Interviewer: The target is a bacterial RelE/ParE family toxin from a type II toxin-antitoxin system.

Target sequence: MTYQIEYTESAIDDIAYFKKYERVLIVTAIEEQLTYEPIREVRNRKPMGANALARWEVRVGKYRIFYDVEVLDRVVLIKAVGWKAHNTLYIRGKEYPL

Starting antibody Fv: VH: QVQLQESGAGLVKPSETLSLTCGVAGGSINGYRWSWIRQPPGKGLEWIGEINYLFGANYNPSLKSRVTISVDTSKSQFSLKLSSVTAADTAVYYCARGGLGVLTGSYFRYWGQGTLVTVSS VL: DIQMTQSPSILSASVGDRVTITCRASQSIGSNLAWYQQKPGKAPTLVIYDASTLQSGVPSRFSGTESGTEFTLTISSLQPDDFATYYCQQYRSLPLTFGQGTKLEIK

Folding the sequences together gives this model.
């Protein structure tokens, strides 16, 4: 059973901030990792706490992908995409406080 | 419901550039790959190429030297330009929505109505 | 490029008949095969995707099967609305390619 991946407009803008080869890497990882069992907690995929960008996070190297899951409709909604450097999250080049 | 509609000139002179626009309503243009597909009268379907906002365009090698596809997210439109046309380019031109992202293959649930473009000397 | 070869080019049949249209890929495409119906003057409409999955709103008399590189579209009991031209399309690799079409005509 597969999930349909969807993107908010904000998430599309976040991805567009990266260089083209990075966009391919990020979107490929989203499709590979979140099409099946997007709410299964594993080493690189964990639920988020309150006041977070989304309910879930998946890590792909330095990249951080924040998503919600609608299990009944089988939809993964990508809410934000950023990267970590020196233990700090950046979205579109701006520090995002956690 | 996604809705697609082609627009542009129906008559183009040989050696000139065919130019079409596809308007997209009822859904986001971003994330998907959007295709142009043509059908000469009484003939089969030929995929011309596709465009995605994040990843750019891919073209049928048979047409690559003459084709440009672009997207304007602010107008929710994508376009086709086919240069140096001949009578062989006379066809009904369709726009269609392909797959999402990178890995999803493109099959076409949503098509425009189609517009006939005639190349006449 | 992956070539898609349909047979037959023209199929004459009567209402109530069971009909089968075949599409063969020049190399493996997995299940990345769609079927379209096209009526004169209209855009194609999706009938089947993933070789065998029926598109929403399509009558259950339509079915698709695959075996290796051979794909079939079957209409179990032909209705008047089913007379049209049918195309297969592979989406395994670029360029995307269509079969040449099968015209299903009233006998």
């Amino acid at each position: 059973m597969t999930y349909q991946i969807e993107y908010t407009e904000s998430a599309i803008d976040d991805i567009a901030y990266f260089k083209k080869y990075e966009r391919v890497l990020i979107v490929t990882a989203i499709e590979e990792q979140l099409t099946y069992e997007p709410i299964r907690e594993v080493r690189n995929r964990k639920p988020m706490g309150a006041n977070a960008l989304a309910r879930w996070e998946v890590r792909v190297g330095k990249y951080r992908i924040f998503y919600d899951v609608e299990v009944l409709d089988r939809v993964v909604l990508i809410k934000a995409v950023g990267w970590k450097a020196h233990n700090t999250l950046y979205i579109r080049g701006k520090e995002y406080p956690l | 419901q996604v809705q697609l509609q082609e627009s542009g000139a129906g008559l183009v002179k040989p050696s000139e550039t065919l130019s079409l626009t596809c308007g997209v309503a009822g859904g986001s243009i971003n994330g998907y790959r959007w295709s142009w597909i043509r059908q000469p009268p009484g003939k089969g379907l030929e995929w011309i190429g596709e465009i995605n906002y994040l990843f750019g365009a891919n073209y049928n090698p048979s047409l690559k030297s003459r084709v440009t596809i672009s997207v304007d997210t602010s107008k929710s439109q994508f376009s086709l330009k086919l240069s140096s046309v001949t009578a062989a380019d006379t066809a009904v031109y369709y726009c269609a929505r392909g797959g999402l992202g990178v890995l999803t293959g493109s099959y076409f649930r949503y098509w425009g109505q189609g517009t006939l473009v005639t190349v006449s000397s | 490029d992956i070539q898609m070869t349909q047979s037959p080019s023209i199929l004459s049949a009567s209402v109530g008949d069971r009909v089968t249209i075949t599409c063969r890929a020049s190399q493996s495409i997995g299940s990345n095969l769609a079927w379209y119906q096209q009526k004169p003057g209209k855009a194609p409409t999706l009938v089947i995707y993933d070789a065998s999955t029926l598109q929403s709103g399509v009558p259950s008399r339509f079915s698709g099967t695959e075996s290796g590189t051979e794909f079939t579209l079957t209409i179990s009991s032909l209705q008047p609305d089913d007379f049209a031209t049918y195309y297969c399309q592979q989406y395994r690799s670029l360029p995307l390619t269509f079969g040449q079409g099968t015209k299903l005509e009233i006998k």

Designer: All structures and binding outcomes here are computed predictions, not measurements.

Interviewer: Numbering each chain sequentially, is heavy L100I likely to gain or lose affinity?

Designer: Likely to gain, so it becomes the reference for further changes. Isoleucine keeps leucine's contact with target Y7 but leaves I5, while heavy T104 adds a backbone hydrogen bond to target E31. The benefit may therefore be indirect.

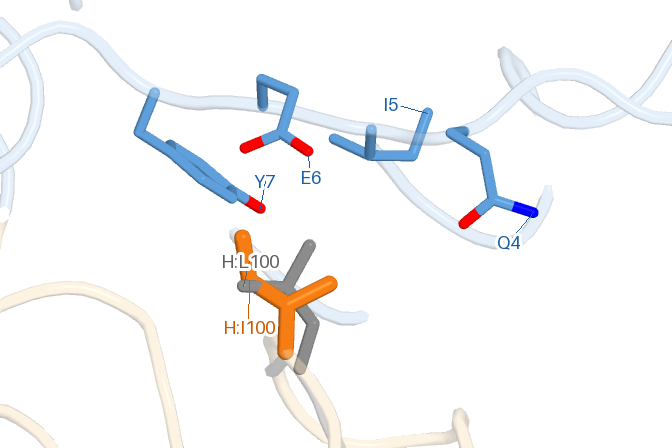
Heavy L100I near target I5 and Y7, with the old side chain gray, the new orange and target residues blue. Throughout, dashed lines are the polar contacts of just the one model drawn; the discussion ignores those that don't recur across predictions.

Interviewer: Which direction does binding move with heavy L54R?

Designer: Sharply downward, in the prediction. This CDR-H2 leucine nestles against helical target residues I12, I15, A16 and R23, with a backbone hydrogen bond to R23. Arginine instead pairs with target D13 in a different pose, and that salt bridge apparently cannot replace the nonpolar packing.

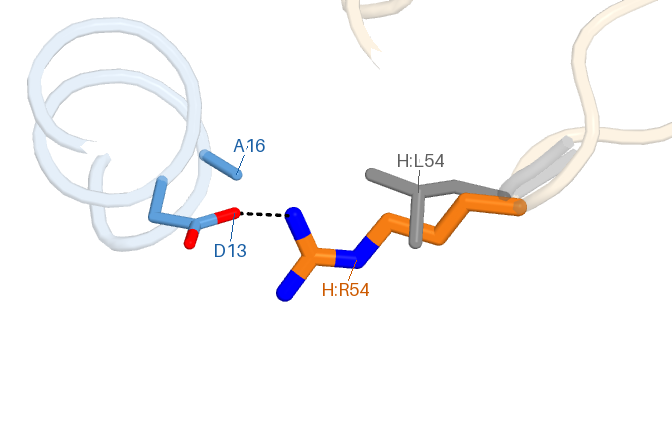
Heavy L54R near target D13 and A16, with the old binder overlaid on the new pose.

Interviewer: Where does heavy G31D/G101D land relative to the reference?

Designer: Far below it, with no reliable binding arrangement predicted. The glycines graze target I12 and V27/E31, respectively. Aspartates may be repelled by target E9 and E31.

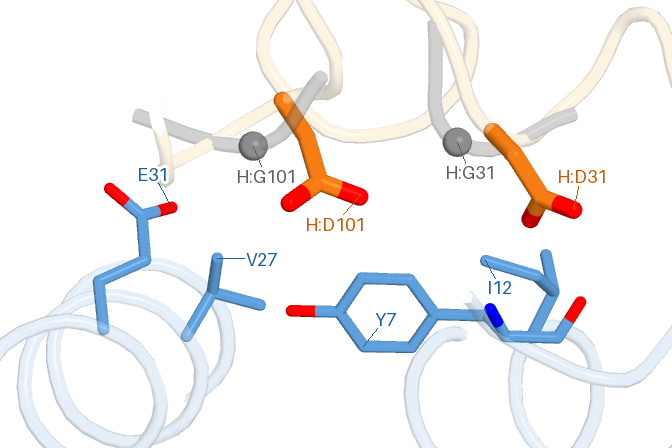
Heavy G31D/G101D, overlaid on the earlier pose, near target I12, V27 and E31.

Interviewer: Does heavy G31Y/L103Y improve binding?

Designer: No, predicted binding worsens. Heavy Y31 gains packing against target E9 and I12, but the pose shifts and heavy S28 and N30 lose their hydrogen bonds to E9. Heavy Y103 only skims target T28 and E31, giving up leucine's packing and backbone bond. Either ring could be responsible.

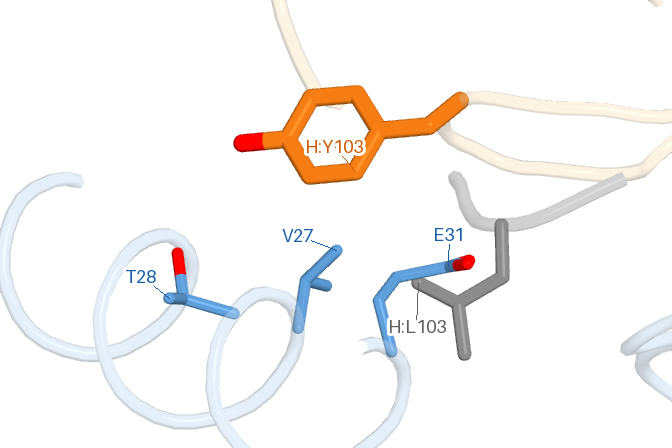
Heavy L103Y near target T28 and E31, with the old binder overlaid on the new pose.

Interviewer: Should heavy Y32F/L54E gain or lose affinity?

Designer: It likely loses a great deal, and its placement is uncertain. Phenylalanine lacks the hydroxyl that probably bonds heavy Y32 to target E6, while glutamate brings charge to the nonpolar patch around target I12 and I15.

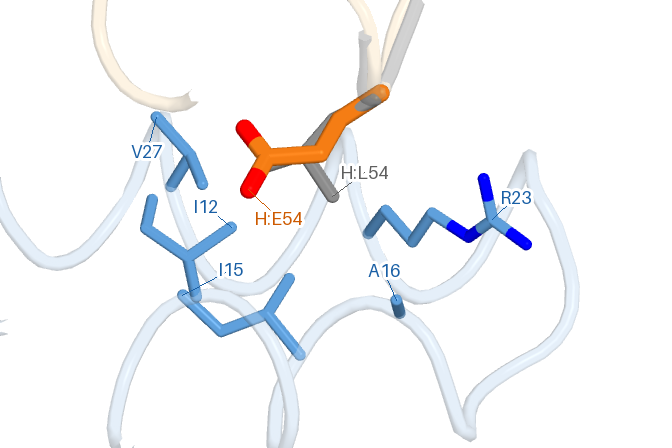
Heavy L54E, overlaid on the earlier pose, near target I12, I15 and R23.

Interviewer: Which way does binding go with heavy N30L/Y53L?

Designer: Steeply down, as modelled. Heavy L30 still meets target I12, but its side chain cannot hydrogen-bond to E9, and heavy S28 loses its bond there too. Heavy L53 abandons tyrosine's packing against target I12 and A16.

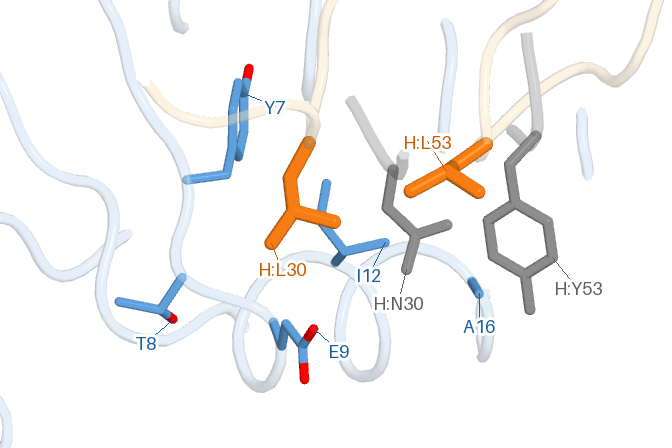
Heavy N30L/Y53L near target E9, I12 and A16.

Interviewer: Where does heavy L54V rank?

Designer: Far below the reference, without a dependable predicted pose. Valine is nonpolar but shorter, and may not span the patch from target I12 to R23.

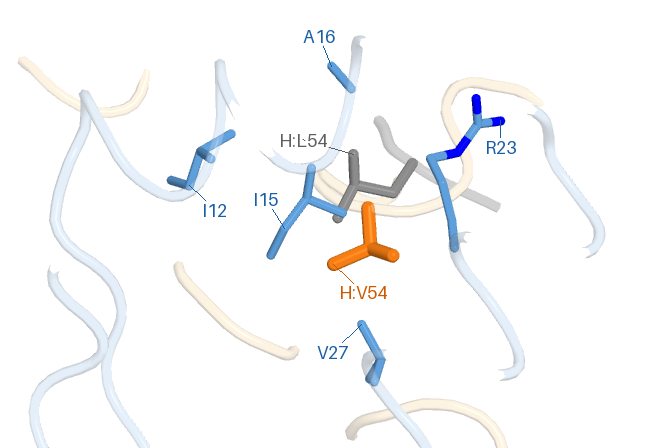
Heavy L54V near target I12, I15, A16 and R23.

Interviewer: Does heavy V102W/T104S help?

Designer: No, it is predicted to be roughly neutral, so the reference stays. Heavy W102 rests against target V24 where valine meets V27. Both CDR-H3 positions keep their backbone bonds to target E31, which may explain the tolerance.

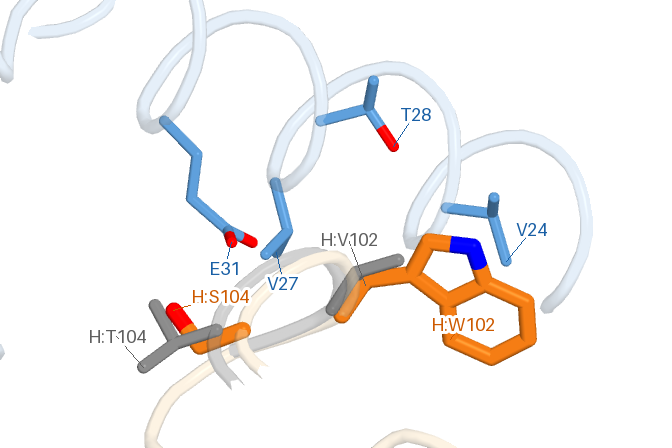
Heavy V102W/T104S near target V24, V27 and E31.

Interviewer: Would you expect a gain or loss from heavy N30V/L103Y?

Designer: A large predicted loss, with no trustworthy pose. Valine cannot reproduce asparagine's hydrogen bond to target E9, and tyrosine may fit poorly where leucine lies against target T28 and E31.

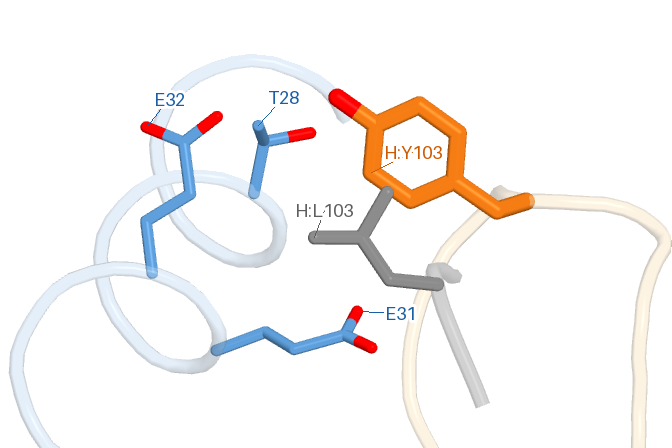
Heavy L103Y near target T28, E31 and E32.

Interviewer: How does binding move with heavy G31T?

Designer: It stays about flat in the prediction, and the change is not kept. Like glycine, threonine only brushes target I12. Heavy N30 loses its contacts with target E9 and I12 at little apparent cost.

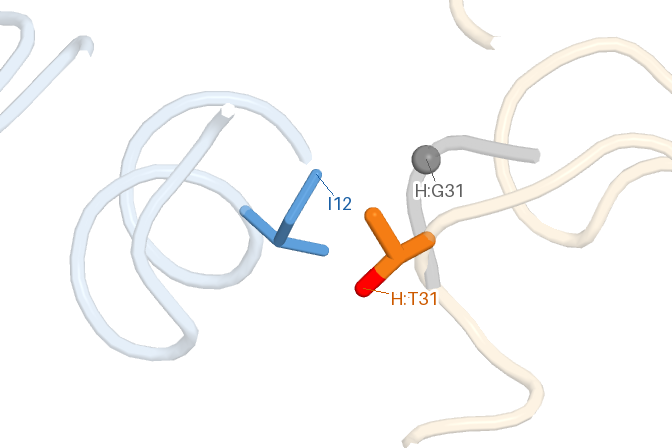
Heavy G31T beside target I12.

Interviewer: Where does the heavy L54I candidate land?

Designer: Far below the reference in predicted binding, with its position unresolved. Isoleucine matches leucine's size but, like valine, branches next to the backbone. The patch around target I12, I15 and A16 seems to select for shape as well as hydrophobicity.

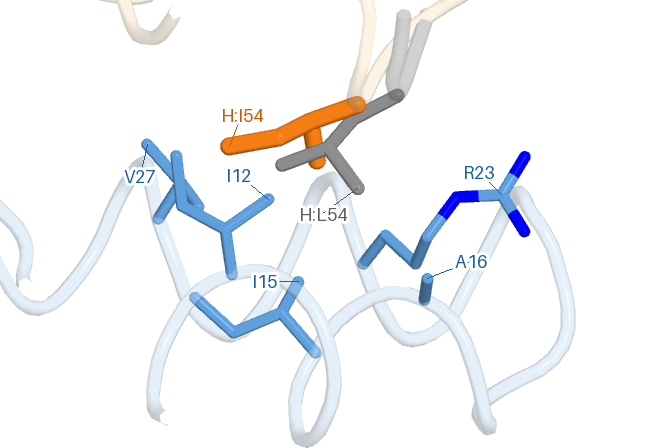
Heavy L54I near target I12, I15, A16 and R23.

Interviewer: Is heavy F55Y an improvement?

Designer: No, computed binding is much worse, and no clear pose emerges. Phenylalanine lies against target R23, V24 and V27. An added hydroxyl may crowd that surface or be buried without a partner.

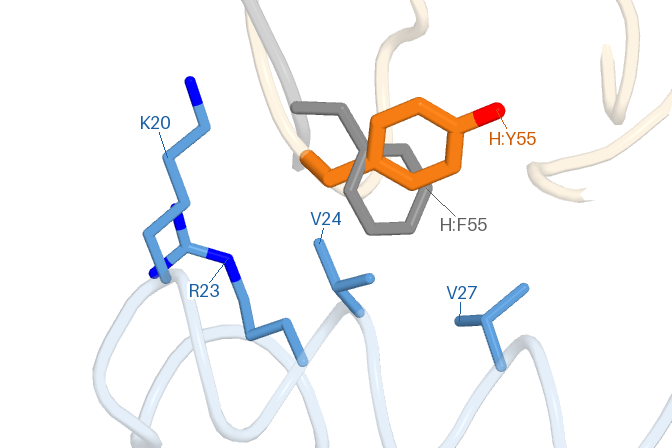
Heavy F55Y near target K20, R23, V24 and V27.

Interviewer: Is heavy N30L/G56K likely to gain or lose affinity?

Designer: Likely to lose heavily, with no settled placement. Leucine removes the amide that bonds to target E9. Heavy G56 has no consistent target contact, so contacts cannot explain lysine's share.

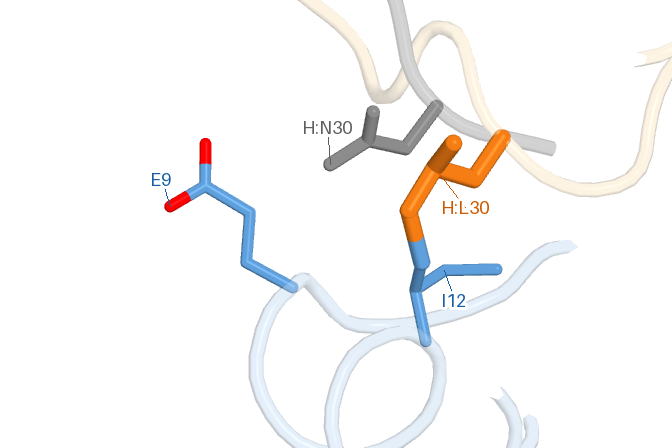
Heavy N30L near target E9 and I12.

Interviewer: Which direction does heavy Y32K/F55I take binding?

Designer: Far downward in the model, leaving the pose uncertain. The pair removes the tyrosine bonded to target E6 and the ring covering target R23, V24 and V27. Either loss could matter.

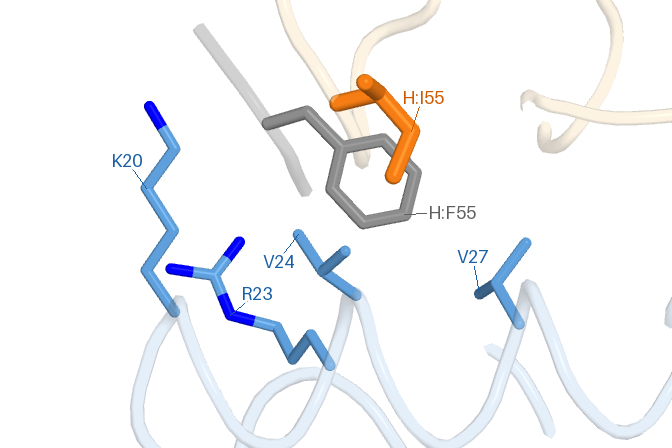
Heavy F55I near target R23, V24 and V27.

Interviewer: How does heavy Y53L/T104R compare with the reference?

Designer: It is predicted to fall far below. Heavy L53 again loses target I12 and A16, and heavy R104 loses the backbone bond to target E31 despite their opposite charges. Heavy N30's bond to target E9 and heavy V102's packing against target V27 also disappear.

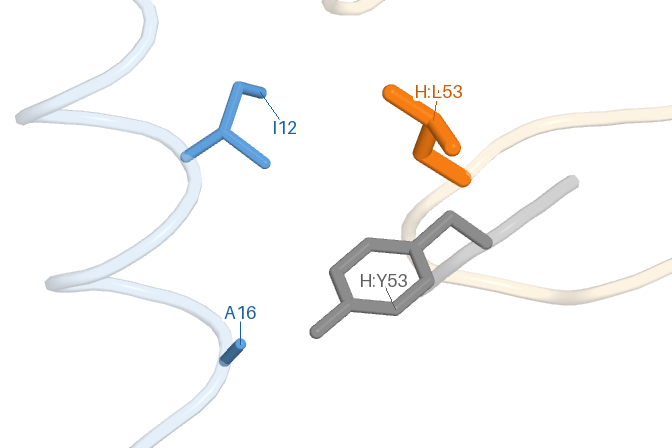
Heavy Y53L near target I12 and A16.

Interviewer: Does heavy L103D strengthen binding?

Designer: No, it weakens predicted binding. Leucine's packing against target T28 and E31 goes, as do the backbone bonds from heavy 103 and 104 to E31. Repulsion between the carboxylates plausibly contributes.

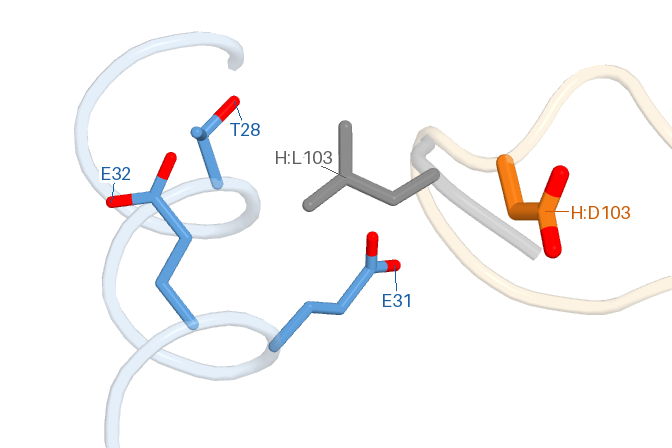
Heavy L103D near target T28, E31 and E32.

Interviewer: Should affinity rise or fall with heavy G31T/G99L?

Designer: It likely rises, and this candidate becomes the reference. Heavy L99 reaches target strand residues Q4 and E6, where glycine makes no lasting contact. Heavy T31 now sits against target Y7, E9 and I12, and heavy Y107 bonds to target Q4, although heavy N30 loses its contacts. Since G31T alone is neutral, G99L appears to help, independently or together with threonine.

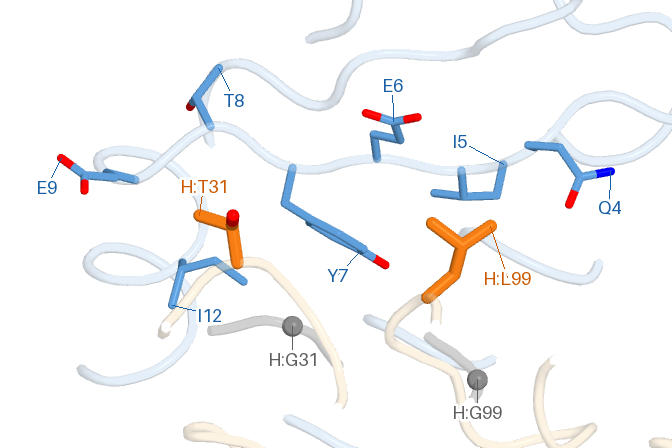
Heavy G31T/G99L near target Q4, E6, Y7, E9 and I12.

Interviewer: Which way does binding move with heavy Y53R/G101R?

Designer: Upward, as predicted, so both are kept. Heavy R101 hydrogen-bonds to target Q4 and presses against E31, which glycine only grazes. Heavy R53 retains target I12 but loses A16 and approaches the like-charged R23. Heavy N30 regains its bond to target E9. The contacts point toward G101R, but neither change is tested alone.

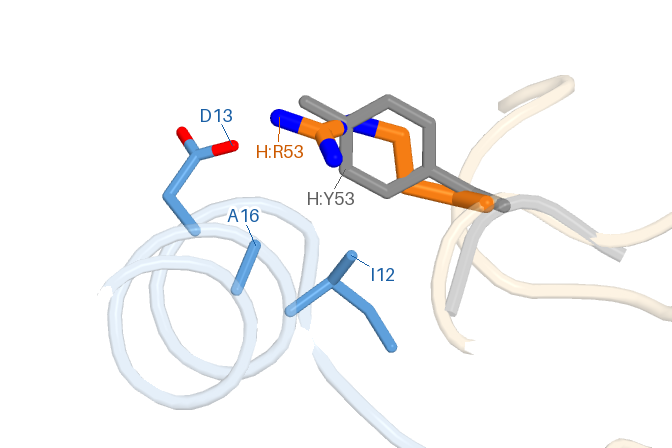
Heavy Y53R near target I12, D13 and A16.

Interviewer: Which candidate is best overall?

Designer: Heavy G31T/Y53R/G99L/L100I/G101R, with the light chain unchanged. It is predicted to bind far better than the start, through a confidently modelled interface.

Its sequence: VH: QVQLQESGAGLVKPSETLSLTCGVAGGSINTYRWSWIRQPPGKGLEWIGEINRLFGANYNPSLKSRVTISVDTSKSQFSLKLSSVTAADTAVYYCARGLIRVLTGSYFRYWGQGTLVTVSS VL: DIQMTQSPSILSASVGDRVTITCRASQSIGSNLAWYQQKPGKAPTLVIYDASTLQSGVPSRFSGTESGTEFTLTISSLQPDDFATYYCQQYRSLPLTFGQGTKLEIK

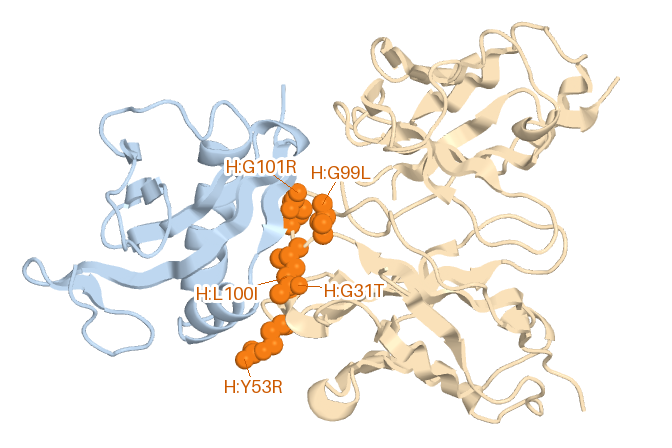
The final complex, with the target pale blue, the binder pale orange and side chains that differ from the start as orange spheres.

Interviewer: What does this target want from a binder?

Designer: The predictions favor precisely shaped nonpolar side chains on its helices: leucine at heavy 54 and phenylalanine at heavy 55. Around them, they favor hydrogen-bonding groups, with heavy S28 and N30 facing target E9, heavy Y32 facing target E6 and heavy Y107 facing target Q4. Backbone bonds from CDR-H3 to target E31 seem worth preserving, with leucine at heavy 103 and some latitude at 102 and 104.

They also favor isoleucine at heavy 100 and the heavy pairs T31/L99 and R53/R101, which add contacts where glycines offer few. They disfavor acidic residues near the target's glutamates, candidates with an aliphatic residue at heavy 30 or leucine at heavy 53, and even conservative substitutions at heavy 54 and 55.